Side-chain swaps in a minibinder against a bacterial type I site-specific deoxyribonuclease

Target sequence: MVQFLQAKEVTLRNLINHFQLQFIEDKHFFGEWQQDLEAISEQEKELLDKIKTGYLNLLNYPPFLETSVRMTVLDPLLFIGNFYLFPFQIKAEESVEIITEEQDLIIKGRLDTLILKEQLWVMIIESKRVIYSVEVGLPQLLAYLMVNPHPNRPNYGMLTNGSEFLFVKLLWDGKPLYGTSRLFAMRNPGDLYEVLKILKHLCQLI

Starting binder: SLTRTLRIHARIGDDQIVDNDYFTVGSHRLTVVEIYEADPDDPGEFRLEKTIVYVDREPAHSPEELEARLREQ

Predicted complex (target, then binder):
Amino acid sequence: MVQFLQAKEVTLRNLINHFQLQFIEDKHFFGEWQQDLEAISEQEKELLDKIKTGYLNLLNYPPFLETSVRMTVLDPLLFIGNFYLFPFQIKAEESVEIITEEQDLIIKGRLDTLILKEQLWVMIIESKRVIYSVEVGLPQLLAYLMVNPHPNRPNYGMLTNGSEFLFVKLLWDGKPLYGTSRLFAMRNPGDLYEVLKILKHLCQLI
Amino acid sequence: SLTRTLRIHARIGDDQIVDNDYFTVGSHRLTVVEIYEADPDDPGEFRLEKTIVYVDREPAHSPEELEARLREQ
């Protein structure tokens, strides 16, 4: 019997049951989000401050929808980080179909944002509406990370709802293991700067 | 003996198909990754661009290397 799931409806329980997904709480598992971060320039900080100012202004004019989060927070962040320039490529709203032979499972969805470097997947980003916890997107992001063409390398992702950012690492070691960064928040001074530093760093490790 | 533990087939847009086969062989883990790309000469079709074989998460670069590593304990 074949089971069909939309990726946005996938739960952590589904991934645990079908793939033996395991959360790793050990901070060493995903230590790279804290290590060797390069400083960003004063010009980059000034532009990031503008993202934050715009975000805070737009909160006064609801609704703040998922597409608004992408347009006003995520896309400018990616522009400042030079992710539209060589050697990077971005794909948006890319369809994904995942089929497992042993589990008779089909998952269908669309990737919000995929960053590639020389055809290698370096970052998958899933955004949600401001009113939802970033955790709402976690199972969907993990499903996409599992189909990275290079399963024996770390697979990195980021979740955002515009106000919060969470980095995710998935690694296959007999089964899919995952860990997360700390939560970064727009309202915490300096957090958006750290988000850009981490994003650049993780995308260069590949 | 060779036991497949999982096979994942993924289609990513119109550009790429990735097949991941996960096996156990004795005390080792074997992963076979096949990457297909859209065929520029045959619209709607895909062509195999790369096969990568991993033993215990390290790529094997030849059949001889693969056999040698699988014999190790």
């Amino acid at each position: 019997m074949v089971q069909f799931l939309q990726a946005k409806e996938v739960t952590l329980r589904n991934l645990i049951n079908h793939f033996q997904l395991q959360f790793i709480e050990d901070k060493h598992f995903f230590g790279e989000w804290q290590q060797d971060l390069e400083a960003i320039s004063e010009q980059e900080k000034e532009l990031l401050d503008k993202i934050k100012t715009g975000y805070l202004n737009l909160l006064n004019y609801p609704p703040f929808l998922e597409t608004s989060v992408r347009m006003t927070v995520l896309d400018p962040l990616l522009f400042i980080g030079n992710f539209y320039l060589f050697p990077f490529q971005i794909k948006a709203e890319e369809s994904v179909e995942i089929i497992t032979e042993e589990q008779d499972l089909i998952i269908k969805g669309r990737l919000d944002t995929l960053i590639l470097k020389e055809q290698l997947w370096v970052m998958i980003i899933e955004s949600k509406r401001v009113i939802y916890s970033v955790e709402v997107g976690l199972p969907q992001l993990l499903a996409y990370l599992m189909v990275n063409p290079h399963p024996n390398r770390p697979n990195y992702g980021m979740l955002t709802n515009g106000s919060e950012f969470l980095f995710v690492k998935l690694l296959w070691d007999g089964k899919p293991l995952y860990g997360t960064s700390r939560l970064f928040a727009m309202r915490n001074p300096g957090d958006l700067y750290e988000v850009l530093k981490i994003l650049k760093h993780l995308c260069q490790l590949i | 003996s060779l036991t497949r533990t999982l096979r994942i087939h993924a289609r990513i847009g119109d550009d790429q198909i990735v097949d991941n086969d996960y096996f156990t062989v004795g005390s080792h883990r074997l992963t076979v990754v096949e990457i297909y790309e859209a065929d520029p000469d045959d619209p709607g079709e895909f062509r195999l661009e790369k096969t990568i074989v991993y033993v215990d998460r390290e790529p094997a670069h030849s059949p001889e290397e693969l056999e040698a590593r699988l014999r190790e304990q």

Every structure and every shift in binding described here came from prediction, not measurement.

1. The first round tried T5H+R29Y. Binder T5 had only grazed target E102, while R29 had formed a salt bridge with target D173 and rested against G174. Predicted affinity was about unchanged, so the starting design remained the reference, the best so far. H5 made only glancing contacts, and Y29 kept G174 but lost the salt bridge, which suggested that this charge pair was dispensable.

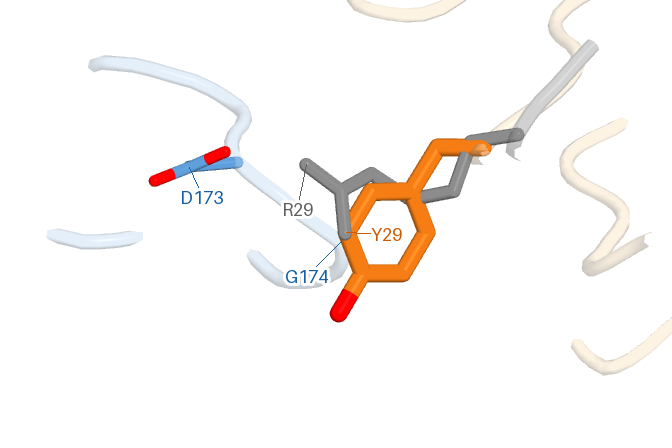
R29Y beside target D173 and G174, with the old side chain gray, the new one orange and target residues blue. Dashes in these pictures mark polar contacts in a single prediction; the text follows the consensus of the predictions, so the two can differ.

2. D15Q replaced an aspartate that paired with target K91 but also sat near the like-charged E94. The swap was expected to leave affinity much as it was, and the reference stood. Q15 had no lasting target contact, so losing an attraction and a repulsion together may have evened out.

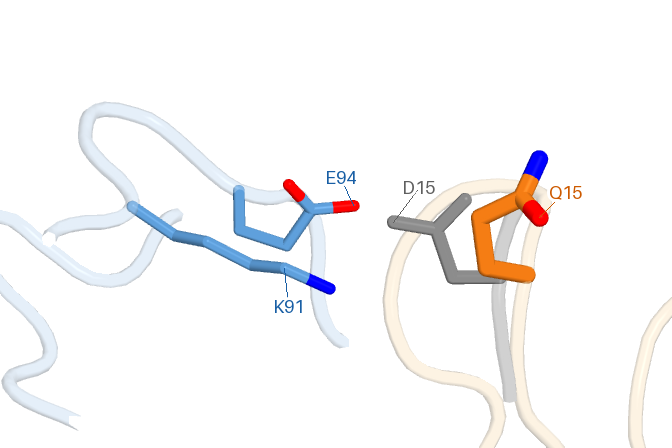
D15Q with target K91 and E94.

3. L6Y changed a leucine on the binder's first strand that lay against target F19 and W172. This design was predicted to bind more tightly and became the reference. Y6 kept both contacts, reached target Q103 and K175, and hydrogen-bonded to Q20 and the F19 backbone. A broad ring with a polar tip probably suited this aromatic patch and its polar rim.

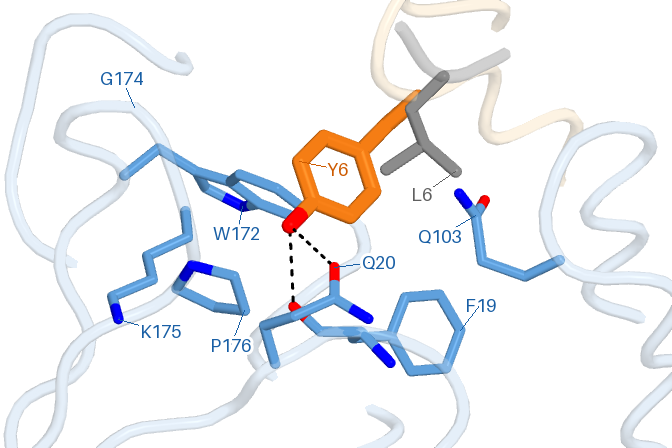
L6Y among target F19, Q20, Q103, W172 and K175.

4. Next came I8M+R29P, where binder I8 had nestled against target F19 and W172, and R29 against target G174. The pair was expected to reduce affinity sharply and was dropped. Neither new residue could be placed reliably. Methionine may have fitted poorly, or proline, which lacks a backbone NH, may have disrupted the binder's third strand; the round could not separate these effects.

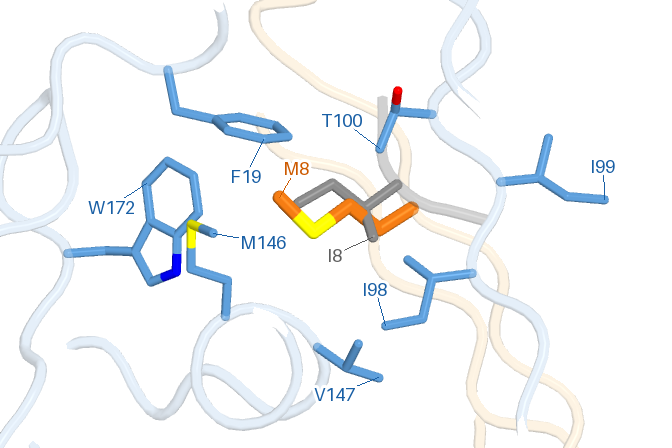
I8M among target F19, I98, T100 and W172.

5. In H9L+R57T, the histidine had touched target I99 and shared a backbone hydrogen bond with it, while the arginine had leaned on target N152. Binding was predicted to be weaker, and the reference stayed. L9 preserved both interactions, whereas T57 only brushed N152. The shorter loop residue may have mattered, but neither swap was tested alone.

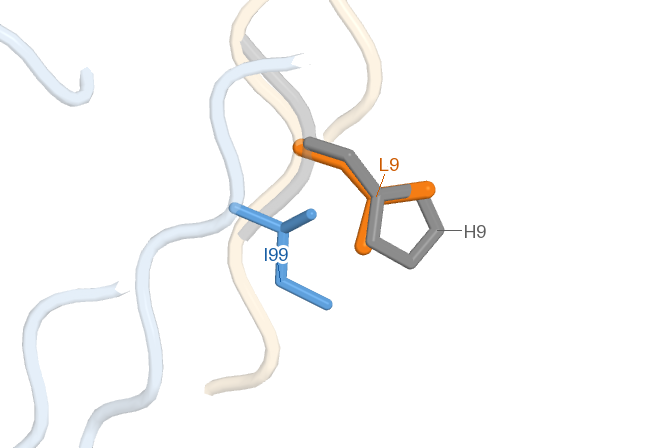
H9L next to target I99.

6. S1G+V18I altered the binder's first residue, which had no stable partner, and a second-strand valine touching target P149. Together the swaps were expected to enhance affinity, and both entered the reference. G1 stayed free, while I18 reached target W121 as well as P149, and binder I12 gained contact with target V96. Fuller hydrophobic packing was a plausible cause, although the two swaps were not separated.

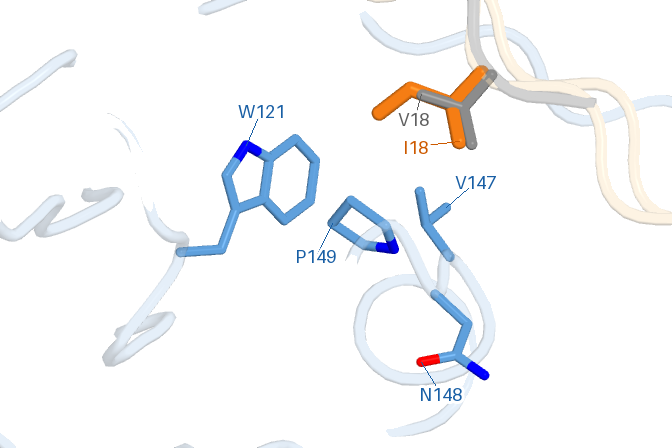
V18I with target W121, V147 and P149.

7. Y6R exchanged the tyrosine that contacted target F19, Q20, Q103, W172 and K175. The variant was predicted to bind far more weakly and was set aside. R6 still met F19, W172 and Q20, but lost Q103, K175 and the hydrogen bond to the F19 backbone. Binder R4 and T5 also lost contacts. A flexible, charged chain apparently could not stand in for the ring.

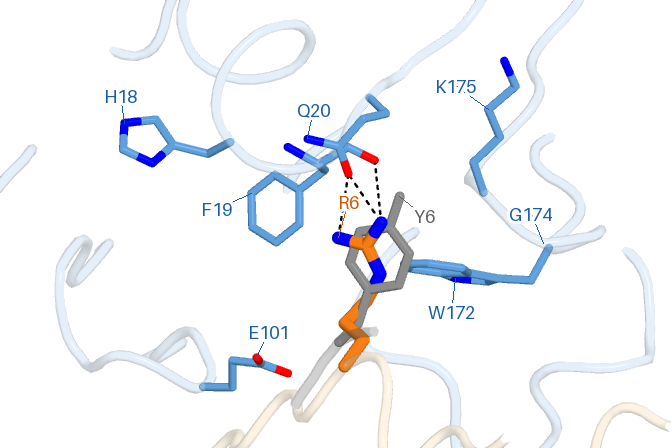
Y6R among target F19, Q20, W172 and K175.

8. I8T put threonine in place of the isoleucine lying against target F19 and W172. A large reduction in affinity was expected, so I8 was retained. T8 merely skimmed target F19 and I99 and no longer reached W172. Threonine branches like isoleucine, but it was probably too small and polar for this hydrophobic site.

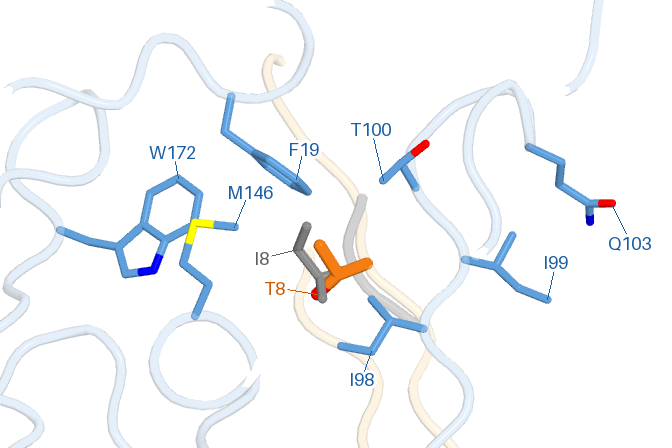
I8T with target F19, I99 and W172.

9. Y54I changed a fourth-strand tyrosine resting on target P151 and N152. The design was predicted to bind about as tightly as the reference, which was kept. I54 touched the same residues, suggesting that this contact did not need an aromatic ring.

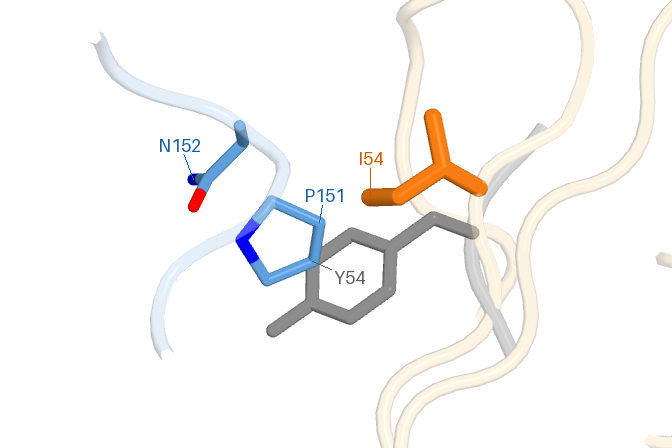
Y54I beside target P151 and N152.

10. Y54R revisited the same tyrosine over target P151 and N152. Expected affinity again held roughly level, and the swap was not adopted. R54 traded the packing for a hydrogen bond to the P151 backbone. The position seemed to tolerate quite different kinds of side chain.

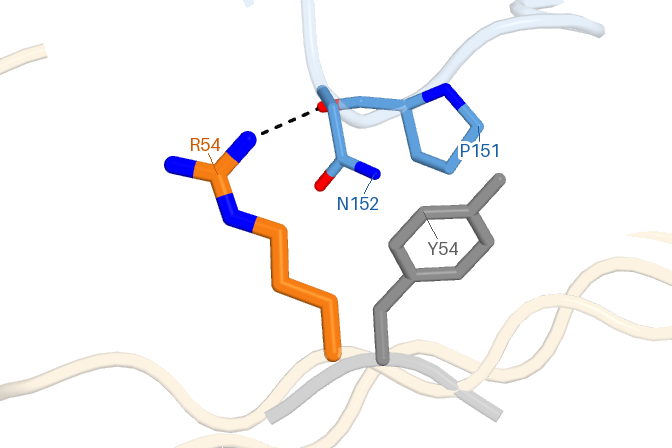
Y54R beside target P151 and N152.

11. With I8Y, an aromatic ring replaced the isoleucine adjoining target F19 and W172. Much weaker binding was predicted, leaving the reference in place. No dependable bound arrangement emerged, so there were no contacts to interpret. Taken with the methionine and threonine variants, the result hinted at a snug site that selected for shape as well as hydrophobicity.

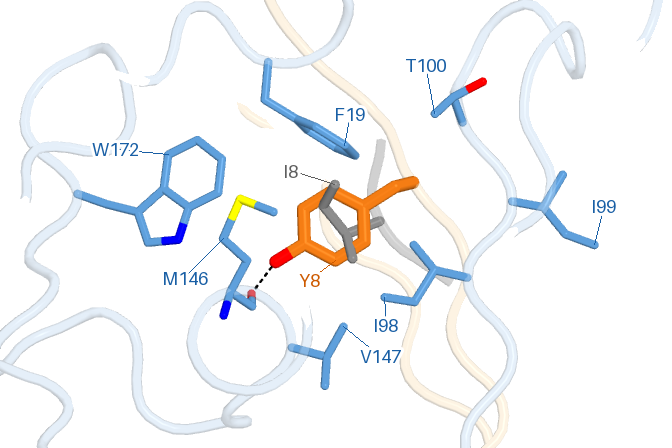
I8Y among target F19, T100, M146 and W172.

12. A10E introduced glutamate where a first-strand alanine had touched target V147. It was expected to reduce affinity greatly and was discarded. The model could not settle on a position for E10. A longer, charged side chain would probably have been hard to bury where a methyl group had met a nonpolar surface.

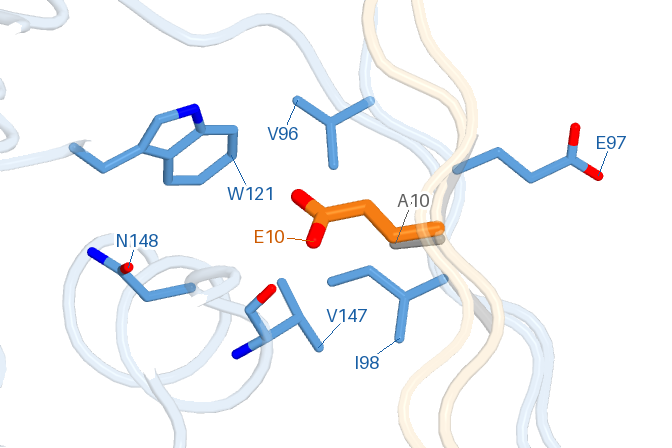
A10E among target V96, I98, W121 and V147.

13. Y22T shortened a second-strand residue that hydrogen-bonded to target N148 and lay against W172. This variant was predicted to bind much more weakly, and Y22 stayed. T22 held no persistent target contact, and binder R4, T5 and Y6 lost polar interactions too. The tyrosine's reach likely helped to seat the binder beyond its own site.

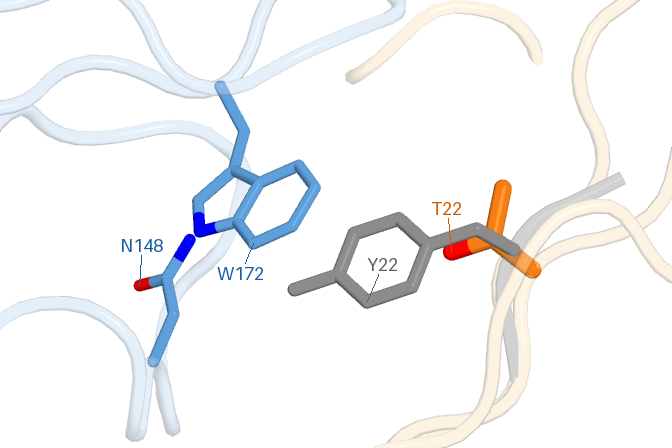
Y22T with target N148 and W172.

14. T31V exchanged a hydroxyl for a methyl group on a third-strand residue touching target P151. The swap was expected to enhance affinity and was carried into the reference. V31 had the same partner, so the contacts alone did not explain the gain. A wholly nonpolar side chain may simply have suited the proline ring better.

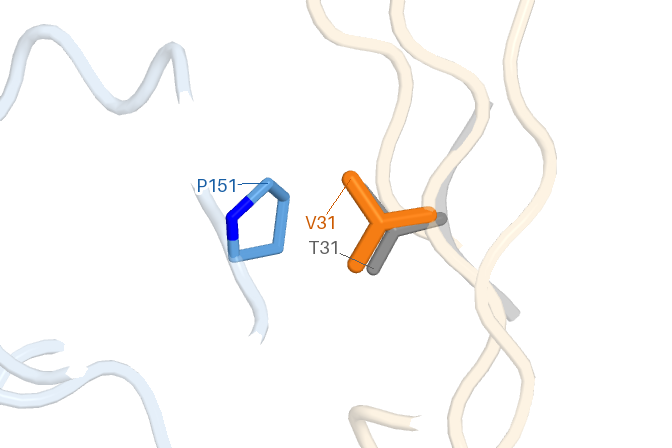
T31V next to target P151.

15. N20M replaced a binder asparagine that hydrogen-bonded to the backbone of target N148. The prediction was for weaker binding, and the reference was unchanged. M20 lay against target V147 and N148 without that bond. The added packing apparently did not repay the loss of a well-placed polar interaction.

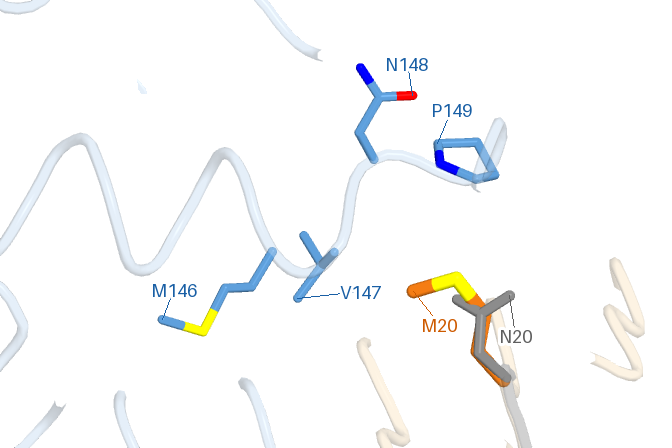
N20M with target V147, N148 and P149.

16. Y6R+H9K changed both the tyrosine contacting target F19, Q20, Q103, W172 and K175 and the histidine alongside target I99. The combination was predicted to bind far more weakly and was not kept. R6 retained the hydrogen bonds this time but again lost Q103 and K175, while K9 held I99 through its backbone only. Y6R alone had caused a large predicted loss, so missing ring packing may have been enough; the share of H9K was unclear.

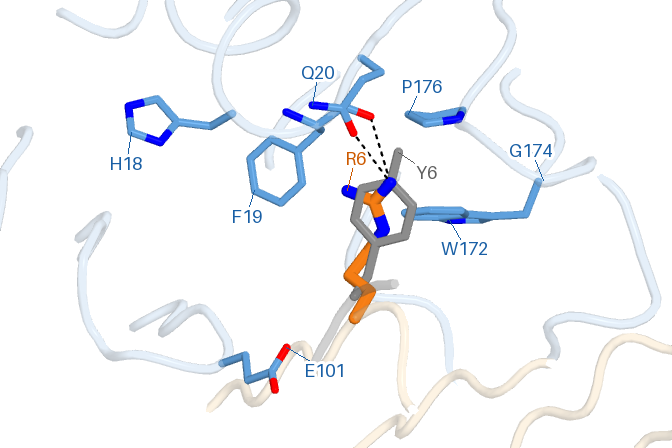
Y6R among target F19, Q20, E101 and W172.

17. V33Y enlarged a third-strand valine that rested on target P151. It was expected to reduce affinity, so valine remained. Y33 kept P151, added contact with target P149 and hydrogen-bonded to its backbone, while binder Y22 lost its hydrogen bond to target W172. The new contacts did not account for the decline, though the bulkier ring may have shifted the fit nearby.

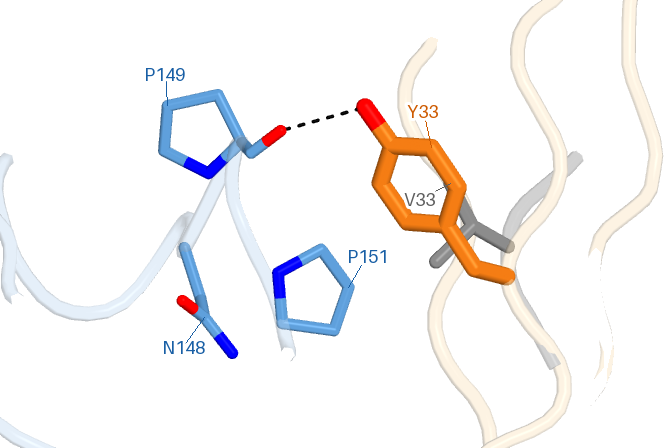
V33Y with target N148, P149 and P151.

18. I18Y replaced the binder isoleucine that fitted against target W121, V147 and P149. The variant was predicted to bind more weakly, and the reference held. Y18 still touched W121 and P149 but lost V147. A flat ring probably filled this hollow less well than a branched aliphatic chain.

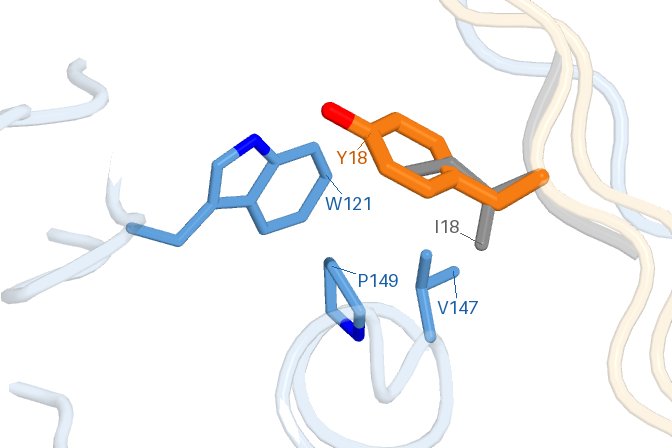
I18Y among target W121, V147 and P149.

The best design overall was the reference from round 14, carrying S1G+L6Y+V18I+T31V. It was predicted to bind far more tightly than the starting binder, and its interface was modelled with confidence.

Final binder: GLTRTYRIHARIGDDQIIDNDYFTVGSHRLVVVEIYEADPDDPGEFRLEKTIVYVDREPAHSPEELEARLREQ

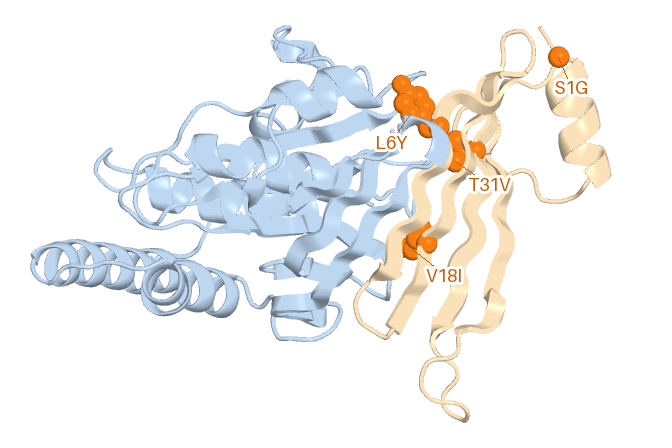
The whole final complex, with the target pale blue, the binder pale orange and side chains that differ from the start as orange spheres.

For this target, the predictions favored a binder whose first strand and following loop paired with the backbone of target S95, E97 and I99, with closely fitted side chains alongside. Around target F19 and W172, they favored tyrosine at binder positions 6 and 22, each combining ring packing with hydrogen bonds, and isoleucine at position 8. Along target W121, V147, P149 and P151, they preferred compact nonpolar residues: alanine at binder position 10, isoleucine at 18, and valine at 31 and 33. Binder position 20 did better with an asparagine bonded to the target backbone than with methionine.

Binder positions 15 and 54 tolerated the swaps tried, and the salt bridges to target K91 and D173 appeared optional. The predictions argued against arginine at binder position 6, glutamate at 10, a smaller polar or bulkier residue at 8, shortening 22, and tyrosine at 18 or 33. Proline within a strand also deserved caution, although it was never tested alone.